# Nanobody substitutions against a Mucilaginibacter DUF4142 domain-containing protein

Target sequence: MNKANLIITLLLTIVVAANARSWQQKFERSAFYKAMASGKVDDVDEQLTLAGNTPGHEAYEGVLLMRKAGLVGRPKDKLKYFKAGRLKFQTAFAADSNNTEYRFLRLAIQEKAPKIVKYHSNINDDKQFIIAHYKTLPPVVQQAVTEYSKTSKVLHPADL

Starting nanobody (VHH): QVQLQESGGGLVQAGGSLRLSCAASGNISSSNAMGWYRQAPGKERELVAGIASFGGPDYADSVKGRFTISRDNAKNTVYLQMNSLKPEDTAVYYCAVILLNFGSFDDDVAYWGQGTQVTVSS

In silico complex, binder last:
Amino acid sequence: MNKANLIITLLLTIVVAANARSWQQKFERSAFYKAMASGKVDDVDEQLTLAGNTPGHEAYEGVLLMRKAGLVGRPKDKLKYFKAGRLKFQTAFAADSNNTEYRFLRLAIQEKAPKIVKYHSNINDDKQFIIAHYKTLPPVVQQAVTEYSKTSKVLHPADL
Amino acid sequence: QVQLQESGGGLVQAGGSLRLSCAASGNISSSNAMGWYRQAPGKERELVAGIASFGGPDYADSVKGRFTISRDNAKNTVYLQMNSLKPEDTAVYYCAVILLNFGSFDDDVAYWGQGTQVTVSS
């Protein structure tokens, strides 16, 4: 392969990758939960893009931003993402406060937030709500709750 | 590197007050969290009070309403005002720079002070 063909092949690969990103599928809960568990900022950023492209996913955006705070290095960036995510999630939660999935998302973030940011006050109430409504959750959310319960200090498998 | 120097400890009668100070040397961003831990004899070190740039101060239940944490970012100094002291507040008090470790069940500390003794006599 000569140099011109290699350069053309490389440029076409870059263009295809960029266009493939613009044609990605919509936001899906299963991919969201996988990204939340992955510990990789790129996975979280991909889900932030997908959630932001369609209305109705503001709660997931808020949680993804708060998760991102644990994946960036600078304290200023950690606090920036956490504050933005908390506000966005809180707004979405207030509009649908009896959403069992949202209470699970809040519990999971609150249990793993530093005490110093003062985001722990709802854990017990959300635990009780999750336990009472677990059977009504979609299977993908039930699976996420069950997987989380294996390591949680407050929401145990026996509770479900 | 960061060094933390506590001052203000001592002996006080129950019901009394003390004010602890912690001066940091070196580069500490105002966005880092800082706090006070204590360790009584035979017990594990516990968080007493912490402060970050948002979310307000946080306190252990045993000290709420009695202790107040404050921070002077220009001086890189954090303070603990301890009022209505009880014999159970007797401990070595440590200043700390607290890591913002989102995604963990436990807080981590980046830097510890050497500690200052607080003794509350009945």

Numbering runs sequentially along each chain rather than following an antibody scheme. The site on this DUF4142 protein comprised a helical stretch from Ala69 to Arg86 and a helix-and-loop segment from Glu111 to Lys118, both mixing nonpolar residues with lysines. All structures and binding effects here were computed, and would need confirming by experiment.

Every substitution was in the nanobody, and each variant was compared with the parent sequence, meaning the best design up to that point.

## 1. Ser31 to Tyr

Ser31, in CDR1, lay against target Pro75 and Lys76. Under the substitution to Tyr, predicted affinity moved upward, and this variant became the parent sequence. Tyr31 kept those contacts and also reached target Leu79, so the larger ring probably covered more nonpolar surface.

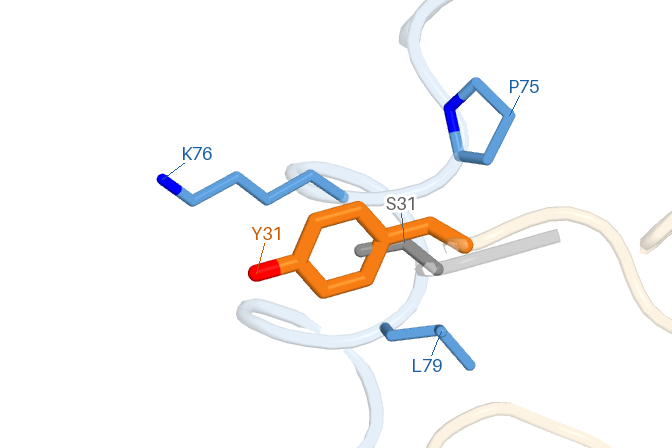
Ser31 to Tyr beside target Pro75, Lys76 and Leu79, with the old side chain gray, the new one orange and target residues blue. Dashes in these pictures mark polar contacts in a single prediction; the description keeps to bonds found in a majority of the models.

## 2. Ser29 to Asp, Asp107 to Asn

Ser29 in CDR1 had no stable target contact, while Asp107 in CDR3 lay against target Lys115 and hydrogen-bonded to its backbone. The double variant showed better predicted binding and was carried forward. Asp29 now met target Pro75 and Asn107 met Pro114, while binder Phe105 left target Lys153. The contacts did not reveal which substitution helped.

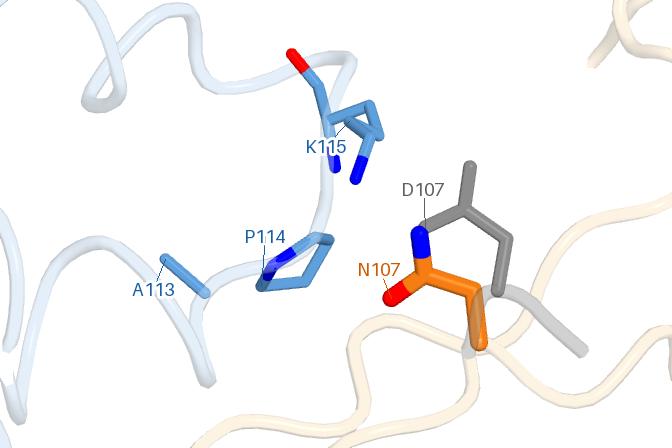
Asp107 to Asn beside target Ala113, Pro114 and Lys115.

## 3. Tyr31 to Met, Asn32 to Arg, Phe54 to Trp, Phe102 to Glu

In CDR1, Tyr31 touched target Pro75, Lys76 and Leu79, and Asn32 touched Pro75. Phe54 in CDR2 met target Leu79 and Val117, while Phe102 in CDR3 sat among Ala69, Lys78, Phe82, Pro114 and Val117. Together, the substitutions were expected to weaken the complex greatly and were discarded. No reliable binding position emerged. Placing Glu102 in largely nonpolar surroundings was one plausible cause among the four.

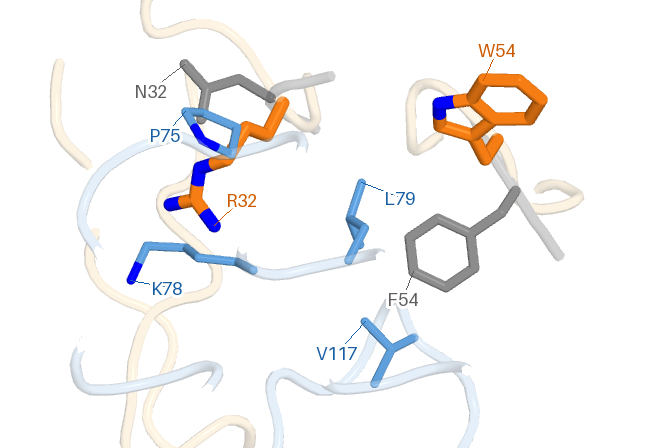
Phe54 to Trp and Asn32 to Arg, laid onto the parent's pose near target Pro75, Lys78, Leu79 and Val117.

## 4. Phe105 to Pro

Phe105 in CDR3 rested on target Glu111, Lys112, Tyr148, Thr151 and Ser152. Introducing Pro lowered predicted binding, so the parent sequence stayed. Pro105 touched only target Lys115, and binder Ser104 gained a backbone hydrogen bond with target Lys112. In this background, those contacts apparently did not repay the lost aromatic packing.

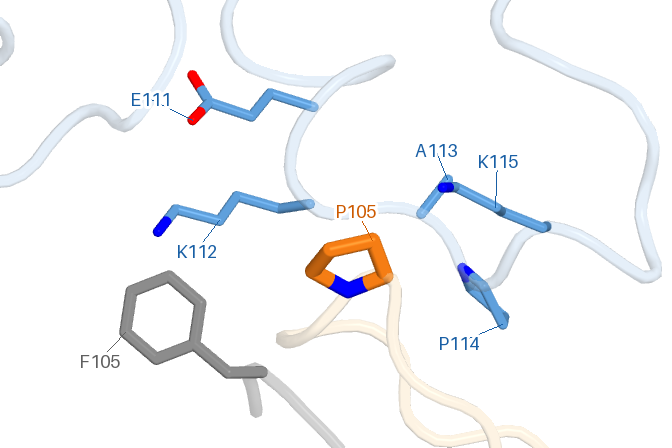
Phe105 to Pro beside target Glu111 through Lys115, with the old binder laid onto the new pose.

## 5. Ala33 to Pro, Gly55 to Val, Phe105 to Pro

Ala33 in CDR1 touched target Ile116, Gly55 in CDR2 made a backbone hydrogen bond to target Lys118, and Phe105 had the contacts just described. The sequence containing all three substitutions was predicted to bind more tightly and became the parent.

Pro33 stayed on target Ile116, and Val55 packed against Val117 and Lys118. Binder Ser104 and Pro105 formed backbone-to-backbone hydrogen bonds with target Lys112 and Lys115, respectively. Binder Leu100 gained target Lys78 and Phe102 gained Gly70, although Phe54 lost Val117. Since Pro105 alone had been unfavorable, the gain presumably depended on one or both accompanying substitutions.

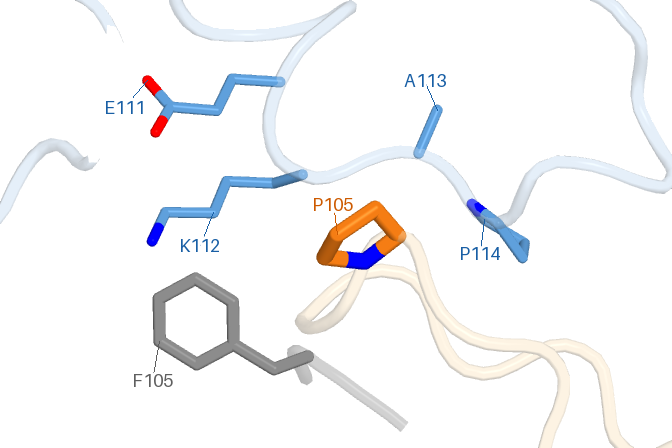
Phe105 to Pro beside target Glu111 through Pro114, with the old binder laid onto the new pose.

## 6. Asp58 to Asn

Asp58 in CDR2 lay against target Lys118. The Asn variant performed on par with the parent in predicted binding and was not adopted. Asn58 kept the same contact, suggesting that a negative charge contributed little here despite the neighboring lysine.

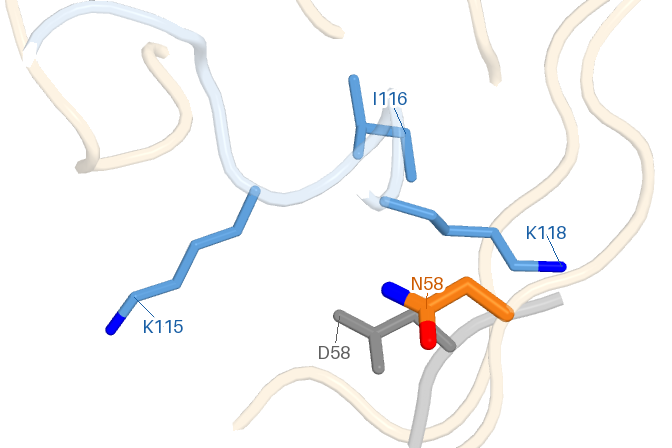
Asp58 to Asn beside target Lys115, Ile116 and Lys118.

## 7. Ala52 to Val, Phe54 to Ile, Gly56 to Ser, Asp58 to Asn

Within CDR2, Ala52 grazed target Ile116, Phe54 rested on Leu79 and Lys83, Gly56 grazed Lys118, and Asp58 lay against that same lysine. Under these substitutions, computed affinity rose, giving a new parent sequence.

Val52 contacted both target Leu79 and Ile116, and Ile54 added Val117 to the old ring's partners. Ser56 hydrogen-bonded to target Lys118, including through its own backbone. Asn58 packed against target Ile116 and Lys118 and bonded to the Ile116 backbone. Branched nonpolar side chains and small polar ones seemed to complement this surface together, though no single substitution could be credited.

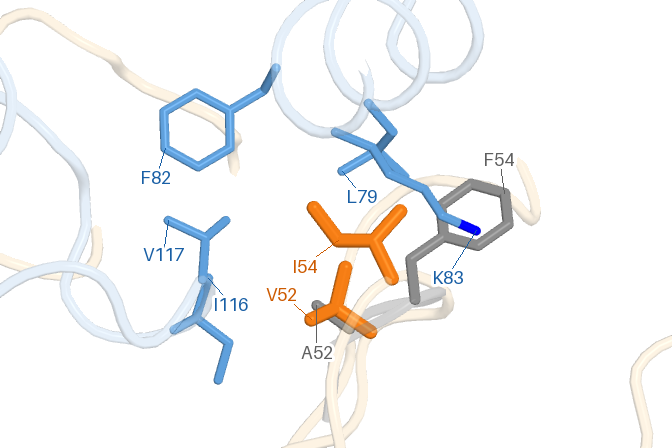
Phe54 to Ile and Ala52 to Val beside target Leu79, Phe82, Lys83, Ile116 and Val117.

## 8. Ser56 to Leu

Ser56 was hydrogen-bonded to target Lys118. The Leu variant showed poorer predicted binding and was dropped. Leu56 only brushed target Val117 and Lys118. Lacking a hydroxyl, it probably gave up polar bonding for little packing in return.

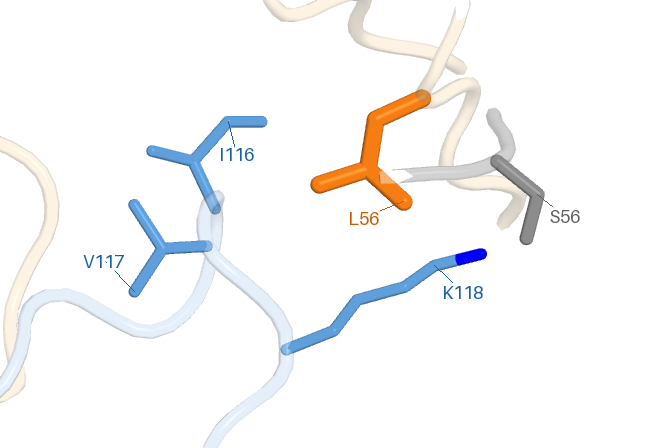
Ser56 to Leu beside target Ile116, Val117 and Lys118.

## 9. Leu100 to Asp

Leu100 in CDR3 nestled against target Pro75, Lys78 and Leu79. Asp was expected to weaken the complex severely, and the parent was retained. The variant had no dependable placement on the target. Lysine has a long hydrocarbon stem as well as a charge, so this patch probably offered mainly nonpolar contact, where stripping water from a carboxylate would be costly.

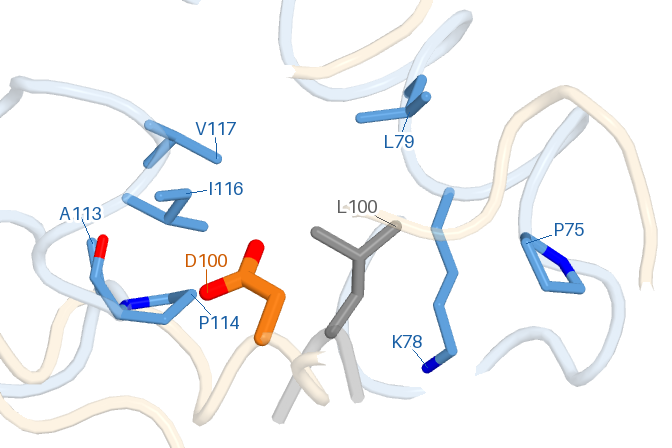
Leu100 to Asp, laid onto the parent's pose near target Pro75, Lys78, Leu79 and Ile116.

## 10. Pro57 to Asp, Ile98 to Asn

Pro57 in CDR2 made a backbone hydrogen bond to target Lys118, and Ile98 in CDR3 lightly touched target Ile116. Introducing the pair sharply lowered predicted binding, and neither was kept.

Asp57 had no lasting target contact, while Asn98 lay against target Ile116. Binder Val52 and Ile54 both lost target Leu79, Ile54 also lost Lys83, and binder Lys64 approached the like-charged target Lys118. New contacts from binder Leu47 and Gly103 apparently could not offset this disturbance of CDR2, which either substitution might have caused.

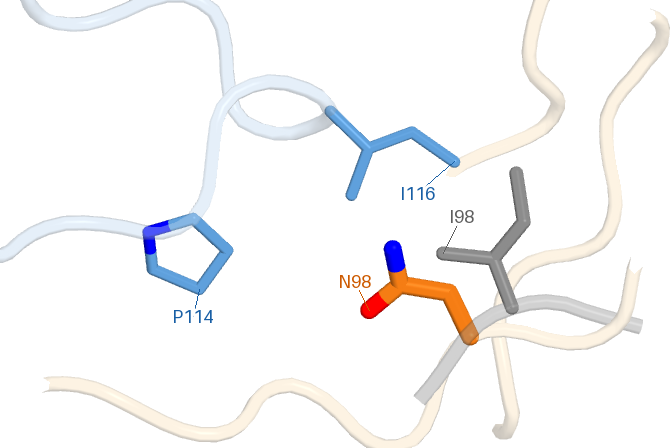
Ile98 to Asn beside target Pro114 and Ile116.

## 11. Tyr31 to Ser, Pro105 to Leu

Tyr31 covered target Pro75, Lys76 and Leu79, and Pro105 was paired through its backbone with target Lys115. The sequence containing both substitutions bound with about the same predicted tightness, so the parent stayed. Ser31 lost target Leu79. Leu105 made backbone hydrogen bonds with target Glu111 and Lys115 and packed against them, His120 and Ile123. A gain at position 105 may have balanced the loss of Tyr31, but Leu105 was not tested alone.

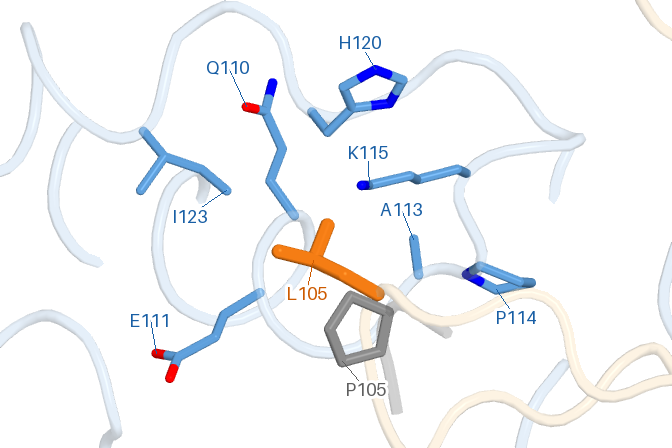
Pro105 to Leu beside target Glu111, Lys115, His120 and Ile123.

## 12. Gly50 to Asn

Gly50 in CDR2 made only slight contact with target Ile116. The Asn variant performed worse than the parent in predicted binding and was set aside. Asn50 pressed against target Ile116, while binder Asn58 lost both its packing and its hydrogen bond there. The added side chain probably crowded out a better interaction.

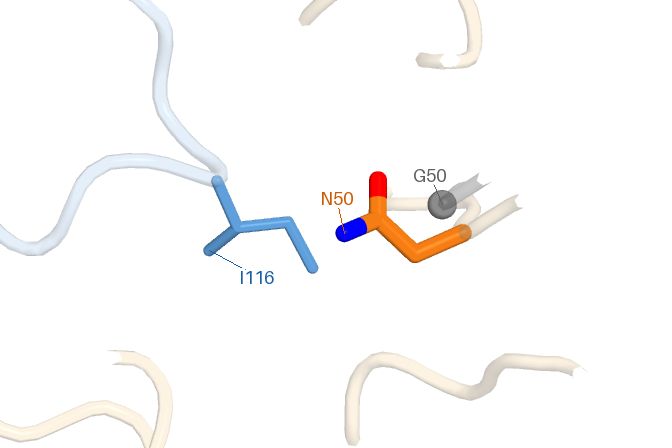
Gly50 to Asn beside target Ile116.

## 13. Phe102 to Leu

Phe102 spanned both parts of the site, touching target Ala69, Gly70, Lys78, Phe82, Ala113 and Pro114. Under the substitution to Leu, modelled affinity fell steeply, leaving the parent in place. Leu102 retained only target Gly70 and Ala113. Nonpolar character alone therefore seemed insufficient, and the ring's size and flat shape probably mattered.

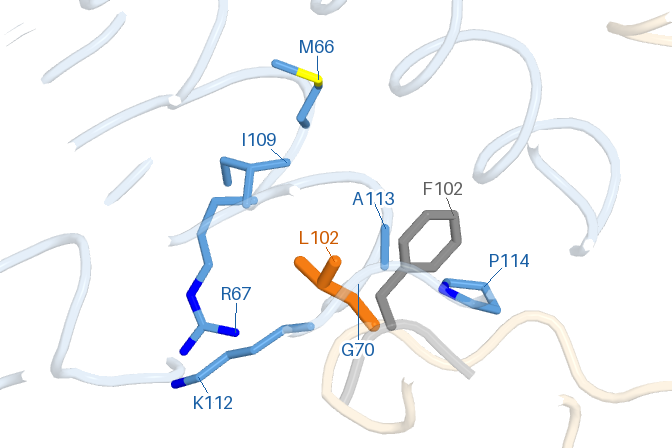
Phe102 to Leu beside target Met66, Arg67, Gly70, Ala113 and Pro114.

## 14. Tyr31 to Phe, Asn58 to Lys

Tyr31 lay on target Pro75, Lys76 and Leu79, while Asn58 touched Ile116 and Lys118 and bonded to the Ile116 backbone. This variant showed essentially unchanged predicted binding and was not carried forward. Phe31 kept the same partners, suggesting that the hydroxyl was dispensable. Lys58 lost the hydrogen bond but packed along target Lys115, Ile116 and Lys118, perhaps compensating with its long stem.

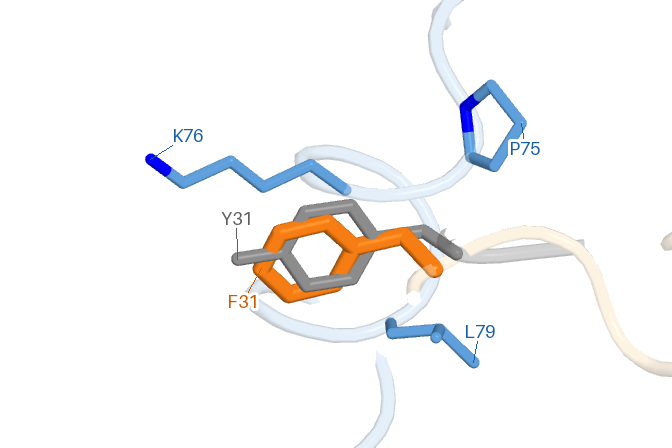
Tyr31 to Phe beside target Pro75, Lys76 and Leu79.

## 15. Val52 to Thr, Asn101 to Phe, Phe102 to Leu, Pro105 to Glu

Val52 bridged target Leu79 and Ile116, and Asn101 skimmed Lys112 and Pro114. Phe102 filled its pocket beside target Phe82, and Pro105 bonded to the Lys115 backbone. The combination was expected to weaken the complex substantially and was rejected.

Thr52 lost target Leu79, Phe101 made only glancing contacts, and Leu102 shifted to target Arg67, Lys112 and Ala113. Glu105 formed a salt bridge with target Lys153, but this did not rescue the variant. Leu102, already very unfavorable alone, probably explained much of the loss.

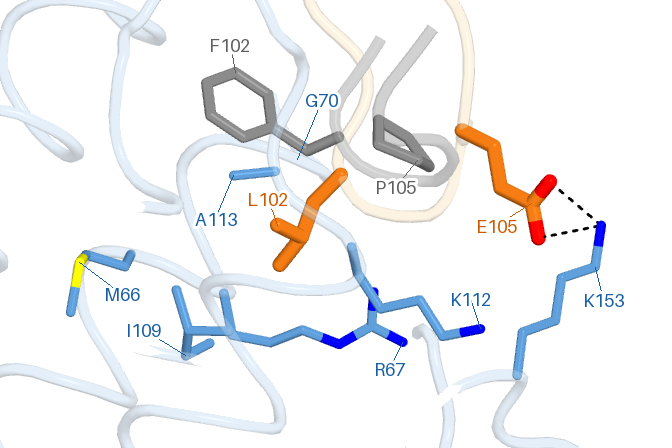
Phe102 to Leu and Pro105 to Glu beside target Arg67, Lys112, Ala113 and Lys153.

## 16. Tyr31 to Glu, Phe102 to Asp

Tyr31 covered the target patch around Pro75, and Phe102 occupied the pocket by target Phe82. Introducing the two acidic residues greatly lowered predicted binding, so the parent stood. No trustworthy complex was obtained. Nearby target lysines apparently could not make up for the lost aromatic packing, although the two effects were not separated.

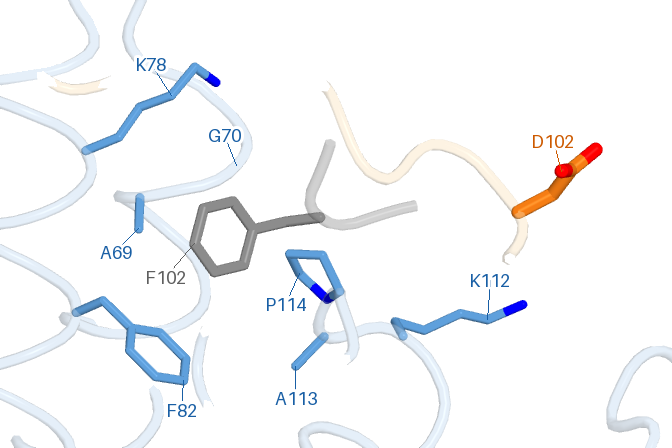
Phe102 to Asp, laid onto the parent's pose near target Ala69, Lys78, Phe82 and Pro114.

## 17. Ser53 to Phe, Phe102 to Asn, Asp106 to Ser

Ser53 in CDR2 and Asp106 in CDR3 only grazed target Leu79 and Pro114, respectively, while Phe102 held its usual pocket. The sequence containing these substitutions was predicted to bind far more loosely and was discarded. Its position on the target was uncertain. Losing the Phe102 ring was again the likeliest cause, though the other substitutions may have contributed.

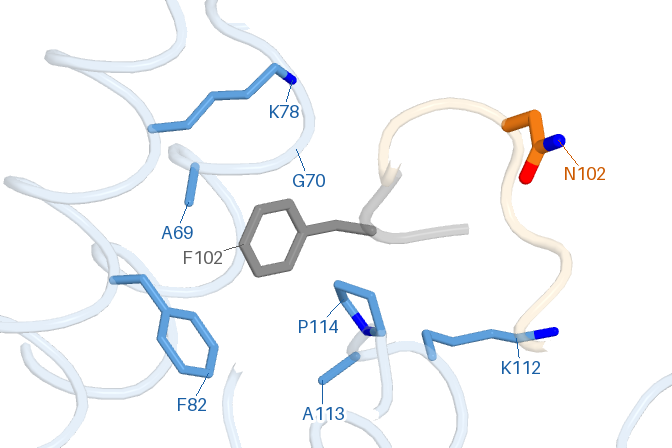
Phe102 to Asn, laid onto the parent's pose near target Ala69, Lys78, Phe82 and Pro114.

## 18. Asp106 to Asn

Asp106 made marginal contact with target Pro114. The Asn variant matched the parent in predicted binding and was not adopted. Asn106 remained just as peripheral, although binder Asn107 gained packing against target Lys115 and Ile116. The charge at position 106 seemed to matter little.

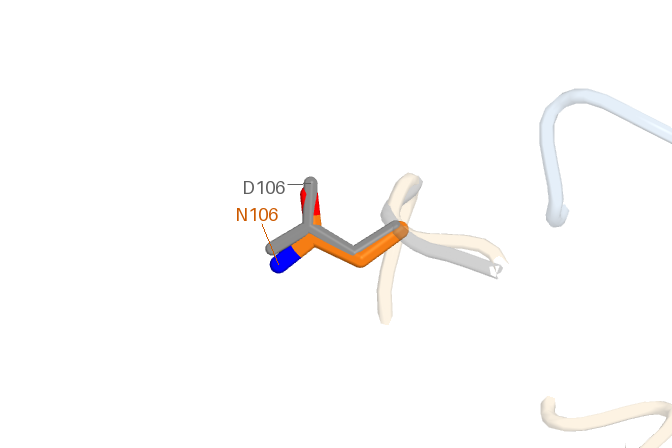
Asp106 to Asn, with no target residue close enough to be drawn.

## The final design and what the target favors

The best design was variant 7, which accumulated the substitutions of variants 1, 2, 5 and 7. Its predicted binding was far better than the starting nanobody's, and its interface was modelled with confidence.

Final sequence: QVQLQESGGGLVQAGGSLRLSCAASGNIDSYNPMGWYRQAPGKERELVAGIVSIVSPNYADSVKGRFTISRDNAKNTVYLQMNSLKPEDTAVYYCAVILLNFGSPDNDVAYWGQGTQVTVSS

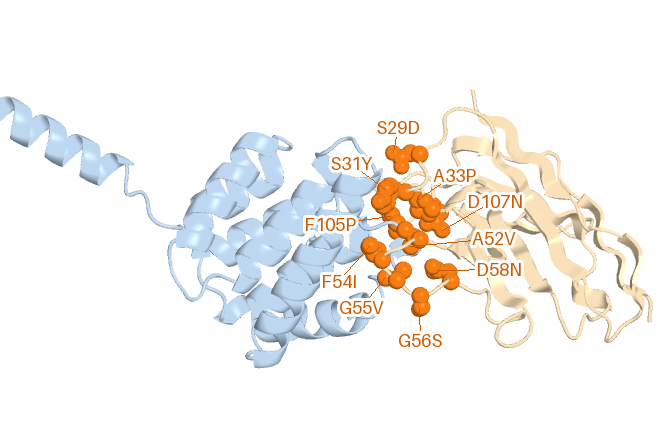
The final complex, with the target pale blue, the binder pale orange and side chains that differ from the start shown as orange spheres.

The predictions favored a nonpolar core in CDR3, with Phe102 in the pocket by target Phe82 and Pro114, and Leu100 against target Pro75, Lys78 and Leu79. An aromatic residue suited binder position 31, reaching target Leu79. Branched side chains at binder positions 52, 54 and 55, each introduced in combination, covered target Leu79, Ile116 and Val117 between them.

Around this core, the predictions favored hydrogen bonds to the target's Lys112 to Lys118 segment, from small, polar Ser56 and from the backbones of binder residues 57, 104 and 105. Positions 58 and 106 tolerated change, while the best choice at 105 depended on the surrounding sequence.

The changes to avoid were replacing Phe102 (even with Leu), putting Asp at 100, crowding Gly50, exchanging Ser56 for a bulky nonpolar residue, and combining Asp57 with Asn98. Despite the site's many lysines, the predictions favored close nonpolar packing and hydrogen bonding over acidic residues in the core.